Substitutions in a nanobody designed against toxin CcdB

The target was toxin CcdB from Enterobacteriaceae: MTEQFDVYRNPIRETNKMWPYYIIVQNDCYNDLSRRVIMPMMNNKLVPLWQQAIAPKVNIDFETYQLFAPLLTNIDVRKIAPADYICNLRSARNDVIHAIDSLITNT

The starting nanobody, numbered sequentially along its chain, was: DVQLQASGGGSVQAGGSLRLSCVASQNIFSLGGNGWYRQVPGSQRERVALILGGRAYYAGSVEGRFTISRDNAKNSIYLQMNNLKPEDSAVYYCRAAIDDGYWGQGTQVTVSS

Predicted complex (target, then binder):
């Protein structure tokens, strides 16, 4: 069972150097669905991004990453392993919502 | 301001048991995933137990021997450690994994053969 704003390690070798983590942005009221909407957490050292509303900065274990709304995607819940669980980043709620709003509606 | 206080460490002989406790100053363990880590000097901290979404998960090296539990009324999580081995010797830390996380100060566990 996942919760909104849970952060997991990205297990996919093709992408996990660019975004080593992802955050679940899907509201828990939709947890009966088989997929979870996620936002990648980009590695600033490998993929430099400007500070923008669509790419807010967050910290994991004292290292800075950027959420990146343009790469919003989804993952099968069966691919979300507890061994990959990192934390719940609920303090990023307003930044996540603003990033999606900025991307979609420019507000 | 959240503080976590870990206790229950000590010295035991191999095959023995210990129960670690971690008390939070606020109701923090009802949120997110929470767990126990251990560290031997010179190594990175290893997560040994996680309670997440009402389920418990364990590192392979401790599965079947360790049990994590939570008591939300006491703002506490626990680690029952049975059939202890010398390789279980470490400083054990509790963690509340909200945001950057909160860490307890650690409690030493020493298992002699």
């Amino acid at each position: 069972m996942t919760e909104q704003f849970d952060v997991y390690r990205n297990p996919i070798r093709e992408t996990n150097k660019m975004w080593p983590y992802y955050i679940i942005v899907q509201n828990d009221c939709y947890n009966d669905l088989s997929r979870r909407v996620i936002m990648p957490m980009m590695n600033n050292k490998l993929v430099p991004l400007w500070q923008q509303a669509i790419a807010p900065k967050v910290n994991i274990d004292f290292e800075t990453y950027q959420l990146f709304a343009p790469l919003l995607t989804n993952i099968d819940v069966r691919k979300i392993a507890p061994a990959d669980y990192i934390c719940n980043l609920r303090s990023a709620r307003n930044d996540v919502i603003h990033a999606i709003d900025s991307l979609i509606t420019n507000t | 301001d959240v503080q976590l206080q870990a206790s229950g460490g000590g010295s035991v002989q191999a095959g023995g048991s210990l129960r670690l406790s971690c008390v939070a100053s606020q109701n923090i363990f009802s949120l997110g995933g929470n767990g126990w880590y251990r560290q031997v000097p010179g190594s990175q901290r290893e997560r040994v137990a996680l309670i997440l979404g009402g389920r418990a998960y364990y590192a392979g090296s401790v599965e079947g021997r360790f049990t994590i539990s939570r008591d939300n009324a006491k703002n506490s999580i626990y680690l029952q450690m049975n059939n202890l081995k010398p390789e279980d010797s470490a400083v054990y830390y509790c963690r509340a994994a909200i945001d950057d996380g909160y860490w307890g100060q650690g409690t030493q566990v020493t298992v002699s053969s």

All structures and effects on binding described here came from a prediction model's assessment of the interface, and none was measured.

1. The first mutant carried Y57L in the binder's CDR2, where Tyr57 had packed against the target's Pro82. The calculation disfavored it, and the starting design remained the parent sequence. The mutant could not be placed on the target with confidence. Aromatic rings stack well against proline, and a branched leucine probably made a poor replacement for that flat face.

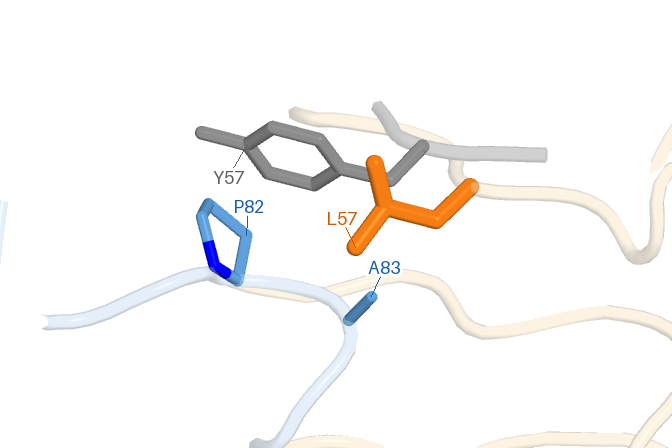
Y57L is shown near the target's Pro82 and Ala83, with the old side chain gray, the new one orange and target residues blue, as in all close-ups. These views use one predicted model apiece and draw its polar contacts as dashes; only those that persist from model to model count as bonds in the text.

2. G33W put tryptophan in place of a CDR1 glycine whose backbone had hydrogen bonded to the target's Tyr85. This substitution was also disfavored by the calculation. No reliable binding pose emerged. With the backbone so close to the target, there may have been no room for a side chain.

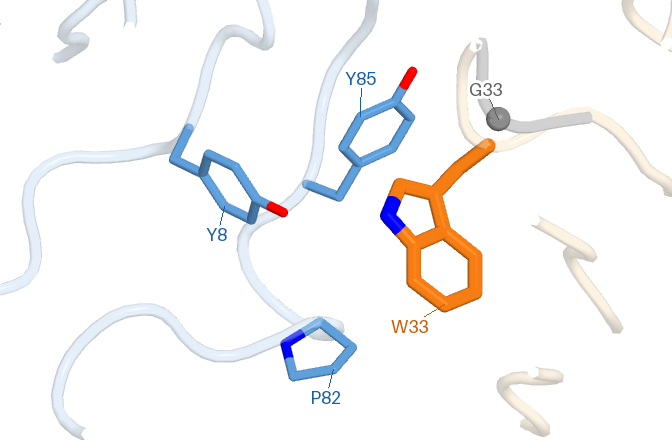
G33W is laid onto the parent's pose, with the target's Tyr8, Pro82 and Tyr85.

3. In CDR3, I98P replaced an isoleucine that had rested against the target's Arg90. The calculation preferred the parent sequence. The mutant's position was uncertain, but the flanking binder residues offered a clue: both had formed backbone hydrogen bonds with the target's Asn88, and proline's rigid ring could have distorted that pairing.

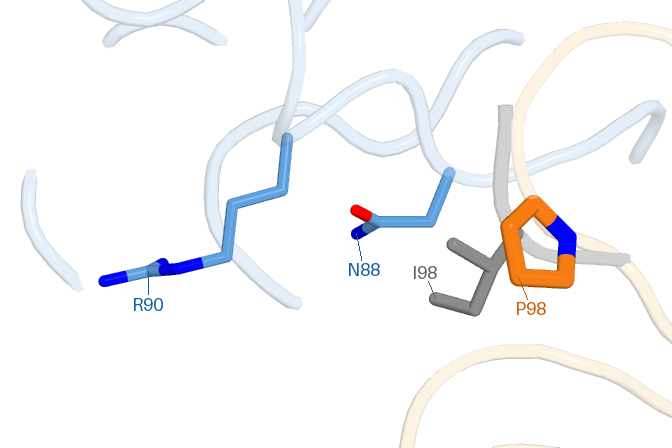
I98P is shown beside the target's Asn88 and Arg90.

4. A97E changed a CDR3 alanine that had packed on the target's Cys87 and paired, backbone to backbone, with its Asn88. The mutant was favored by the calculation and became the parent sequence. Glu97 kept those contacts and also packed against the target's Tyr85. Elsewhere, binder Leu31 gained a backbone hydrogen bond to target Arg90, while binder Arg95 lost its bond to the backbone of target Ile86. Glu97 formed no salt bridge, so its longer reach may have mattered more than its charge.

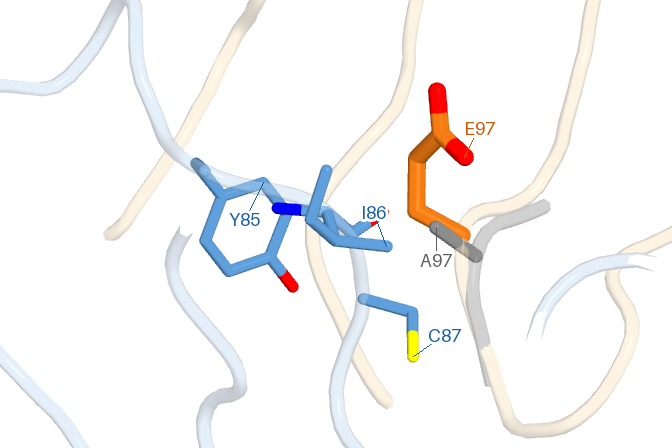
A97E is shown with the target's Tyr85, Ile86 and Cys87.

5. I98V shortened by one carbon the binder side chain lying against the target's Arg90. The calculation favored this substitution, and it joined A97E in the parent sequence. Val98 still packed on Arg90, so the contacts did not explain the gain. Possibly the smaller residue fitted more easily while keeping the beta-branched shape that suits an extended backbone.

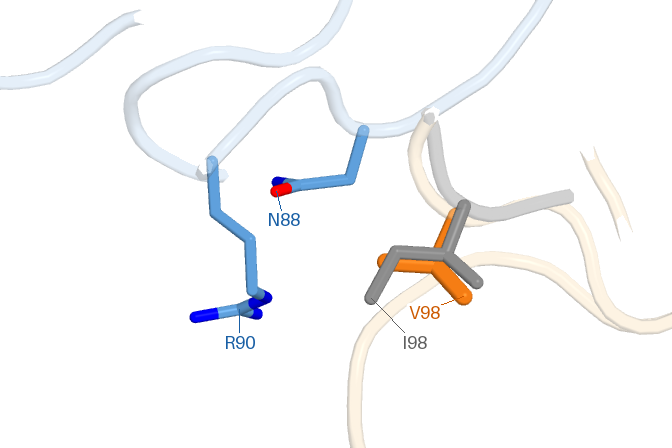
I98V is shown next to the target's Asn88 and Arg90.

6. V98H exchanged that valine, the binder's CDR3 contact with target Arg90, for histidine. The result was strongly disfavored by the calculation. The model found no convincing arrangement for the complex. A wider, polar ring seemed a poor match for a site that had accepted nonpolar, beta-branched residues.

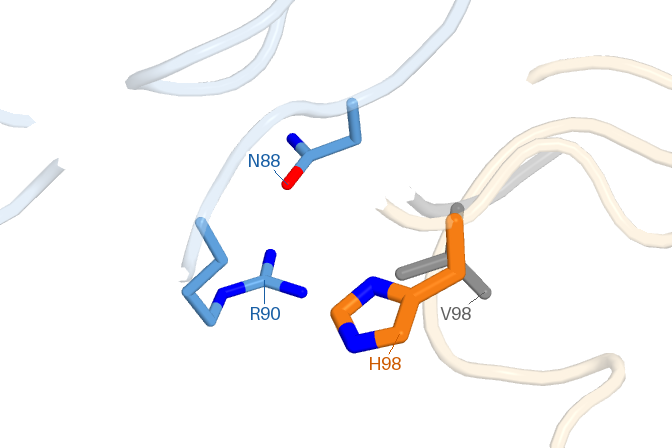
V98H appears with the target's Asn88 and Arg90.

7. G33A added just a methyl group to the binder glycine whose backbone bonded to the target's Tyr85. The calculation strongly disfavored the mutant, and its pose was left unresolved. Since both alanine and tryptophan had fared badly, the position probably needed either the empty space or the backbone freedom that glycine provides.

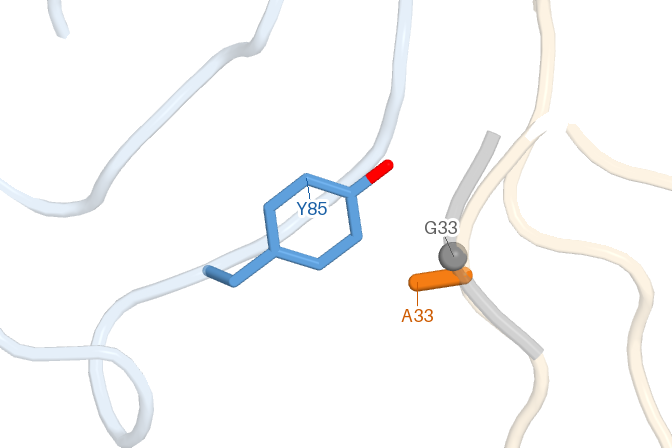
G33A is shown near the target's Tyr85.

8. D100Y replaced a CDR3 aspartate that had only grazed the target's Asn59. This mutant was disfavored by the calculation. Tyr100 made no consistent contact with the target, so the large ring apparently added nothing to the interface. Why it fell behind aspartate was not clear from the contacts.

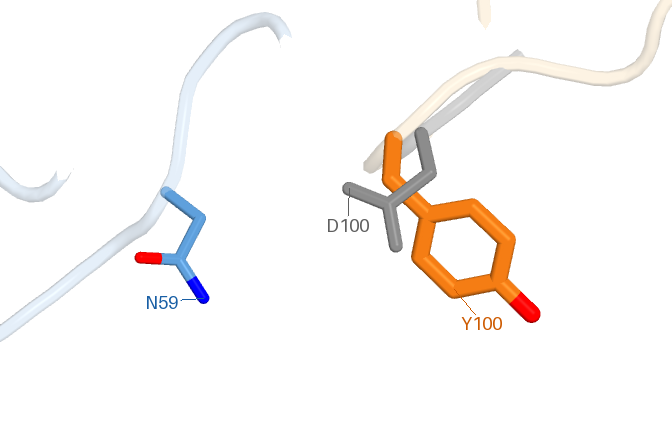
D100Y is shown with the target's Asn59.

9. With V98Q, glutamine took the place of the binder valine packed against target Arg90. The calculation came down heavily against it. No dependable pose was obtained. Glutamine can in principle accept a hydrogen bond from arginine, but its result, like that of histidine, suggested that compact nonpolar packing counted for more here.

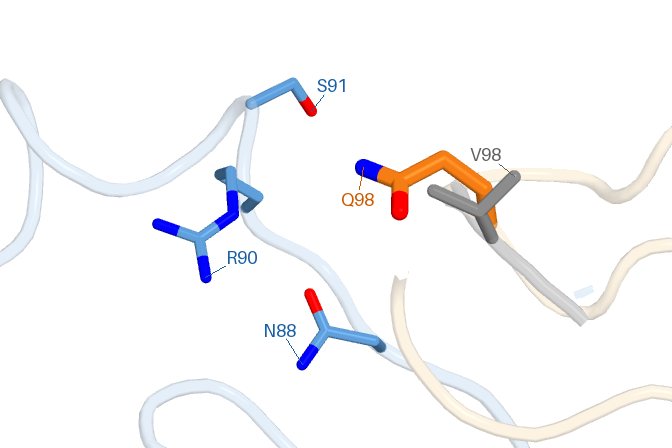
V98Q is shown among the target's Asn88, Arg90 and Ser91.

10. L31S altered a CDR1 leucine that had packed on the target's Arg90 and hydrogen bonded to it through the backbone. The substitution was strongly disfavored by the calculation. Ser31 hydrogen bonded to Arg90 but no longer packed against it. Binder Gly32 gained a backbone bond to target Glu3, and the binder's framework Arg47 lost its bond to the backbone of target Pro82. The polar contacts evidently did not make up for these losses, again suggesting that Arg90 was best met with a nonpolar surface.

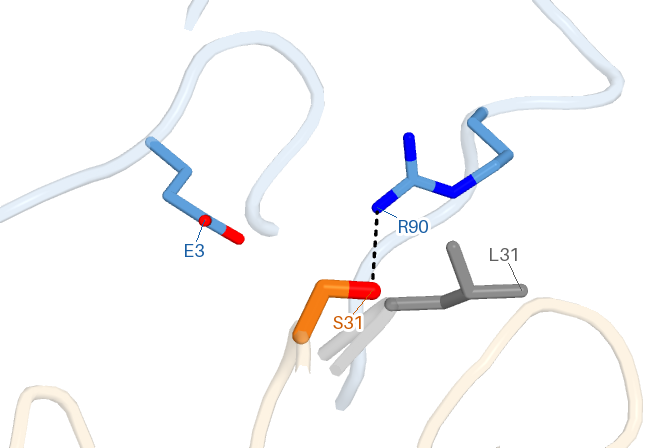
L31S is shown with the target's Glu3 and Arg90.

11. Y57D substituted aspartate for the binder tyrosine that lay on the target's Pro82. The calculation favored the parent sequence by a wide margin. The mutant had no trustworthy placement on the target. A short, charged side chain offers little surface to a proline, and together with the leucine result this pointed to a need for the aromatic ring.

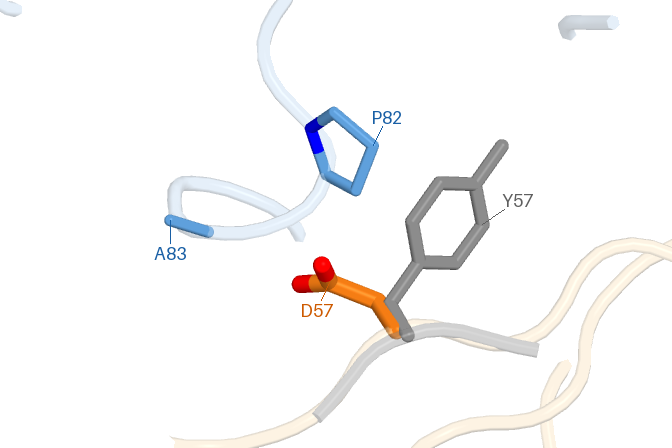
Y57D is laid onto the parent's pose, near the target's Pro82 and Ala83.

12. G53H introduced histidine at a CDR2 glycine that had made only glancing contact with the target's Met1. Favored by the calculation, this mutant became the parent sequence, now carrying A97E, I98V and G53H. His53 packed against the target's Met1, Thr2 and Glu3, and hydrogen bonded to the Met1 backbone and to Asp6. The ring appeared to fill unused space beside the target's N-terminus, where its nitrogens found polar partners.

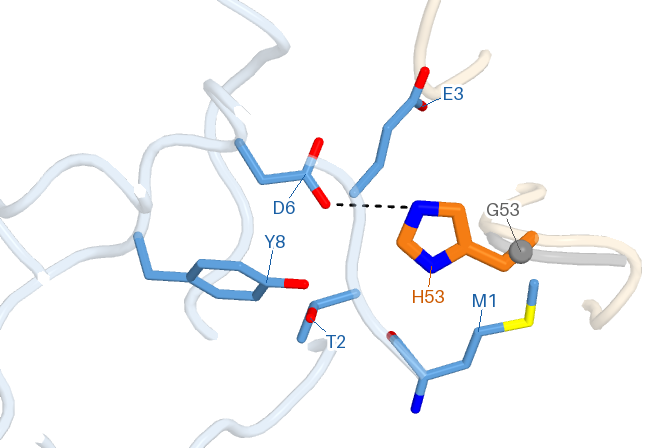
G53H is shown with the target's Met1, Thr2, Glu3, Asp6 and Tyr8.

13. L50I swapped a CDR2 leucine, packed against the target's Tyr85, for its isomer. The calculation disfavored the swap. Ile50 still packed on Tyr85, leaving no obvious explanation in the contacts. Moving the branch closer to the backbone may have worsened the fit against the ring.

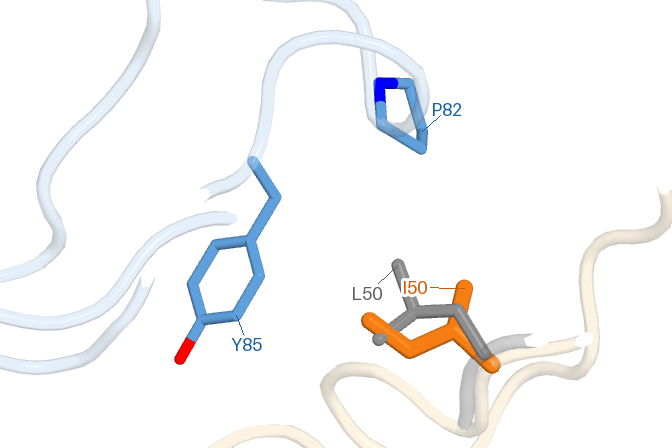
L50I is shown beside the target's Pro82 and Tyr85.

14. V98P placed proline at the binder position where valine had packed on target Arg90. It was strongly disfavored by the calculation. Pro98 left Arg90 and only brushed the target's Asn88. Binder Glu97 gained hydrogen bonds to target Tyr85 and the Asn88 backbone, and packed on Asn88. However, binder Leu31 lost its hold on Arg90, and binder Gly33 lost its bond to Tyr85. A proline-induced change in CDR3 seemed to have pulled CDR1 out of position too.

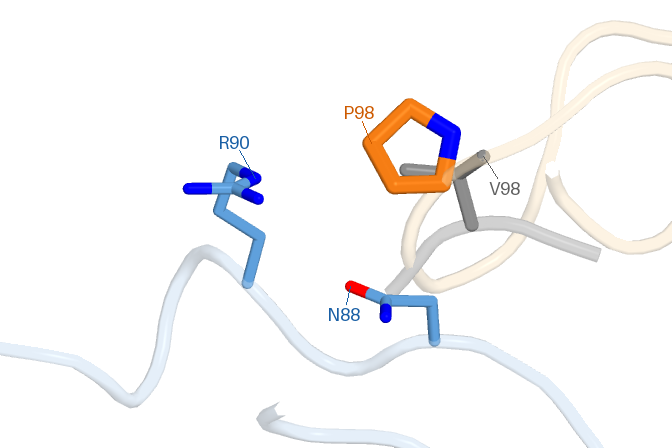
V98P is shown near the target's Asn88 and Arg90.

15. L52F enlarged a CDR2 leucine that had packed on both Pro82 and Tyr85 of the target. The calculation strongly disfavored the mutant. Phe52 kept Tyr85 but traded Pro82 for the target's Asp6 and Tyr8. The binder's Arg47 and His53 lost their hydrogen bonds to the backbones of target Pro82 and Met1, respectively. The ring was probably too bulky to fit without displacing its neighbors.

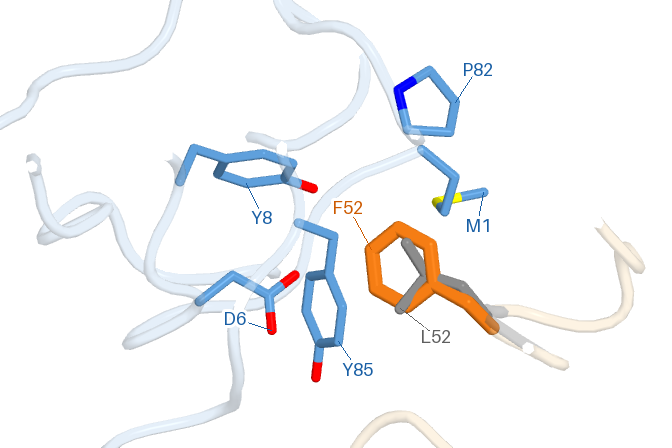
L52F is shown with the target's Met1, Asp6, Tyr8, Pro82 and Tyr85.

16. L50Y put an aromatic ring where binder Leu50 had packed on the target's Tyr85. This substitution was heavily disfavored by the calculation. Tyr50 had no lasting contact with the target, and binder Arg47 lost its bonds to the backbones of target Pro82 and Tyr85. Binder Asp100 gained a hydrogen bond to the backbone of target Asp61, but this brought two negative charges close together. As with isoleucine, a departure from leucine's shape seemed costly, here enough to shift the interface.

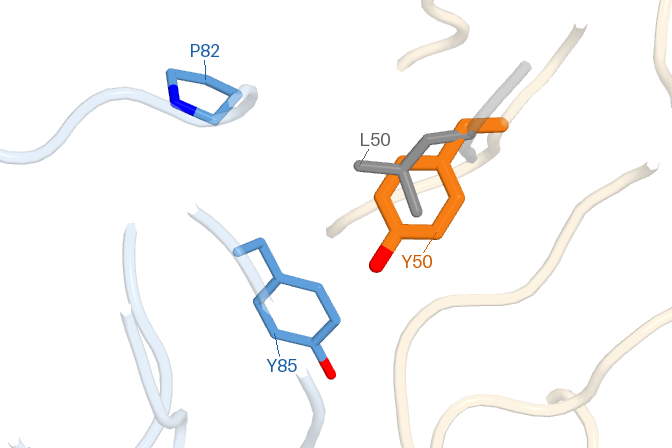
L50Y is shown near the target's Pro82 and Tyr85.

17. D99G removed a well-connected CDR3 side chain. Asp99 had paired with the backbone of the target's Asn88, hydrogen bonded to the backbones of its Arg90 and Ser91, and both bonded to and packed on Ser91 itself. The calculation strongly favored the parent sequence. Gly99 retained only the Asn88 pairing, and binder Val98 no longer packed on Arg90. The carboxylate had probably anchored this part of the loop by accepting hydrogen bonds, which glycine could not replace.

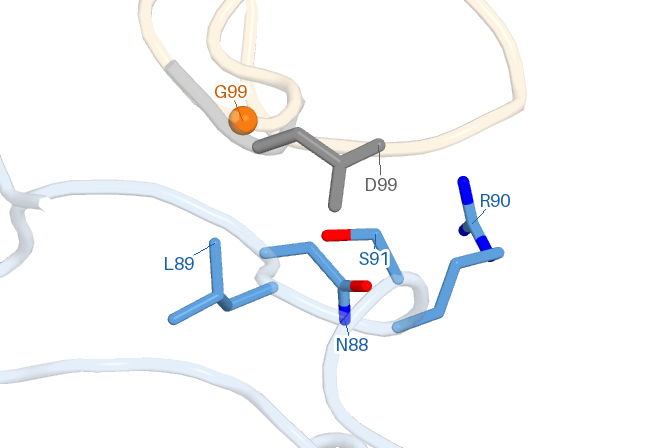
D99G is shown with the target's Asn88, Leu89, Arg90 and Ser91.

The best design overall combined G53H, A97E and I98V. The calculation favored it strongly over the starting nanobody, although its predicted interface was only moderately confident. Its sequence was: DVQLQASGGGSVQAGGSLRLSCVASQNIFSLGGNGWYRQVPGSQRERVALILHGRAYYAGSVEGRFTISRDNAKNSIYLQMNNLKPEDSAVYYCRAEVDDGYWGQGTQVTVSS

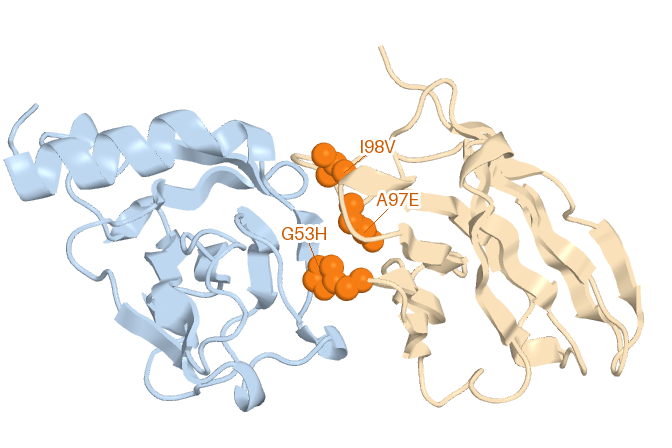
The whole final complex is shown with the target pale blue, the binder pale orange and the side chains that differ from the start as orange spheres.

The predictions favored a binder that gripped the target from Pro82 to Ser91. Around the target's Pro82 and Tyr85, they favored an aromatic tyrosine at binder position 57, leucines at 50 and 52, glycine at 33 and the longer glutamate in place of alanine at 97. The backbones of binder residues 97 and 99 paired with target Asn88, while binder Asp99 supplied hydrogen bonds around target Arg90 and Ser91. Arg90 itself was best served by the binder's nonpolar Leu31 and compact Val98, and the target's N-terminus by a polar ring, binder His53. The binder's Arg47, bonded to the target backbone, and Arg95, in a salt bridge with target Asp61, also contributed contacts, though neither was varied.

In the binder, the predictions argued against adding a side chain at 33, placing aromatic bulk at 50, 52 or 100, and putting even isoleucine at 50. They likewise disfavored giving up the ring at 57, the leucine at 31 or the aspartate at 99, and placing proline or a larger polar residue at 98.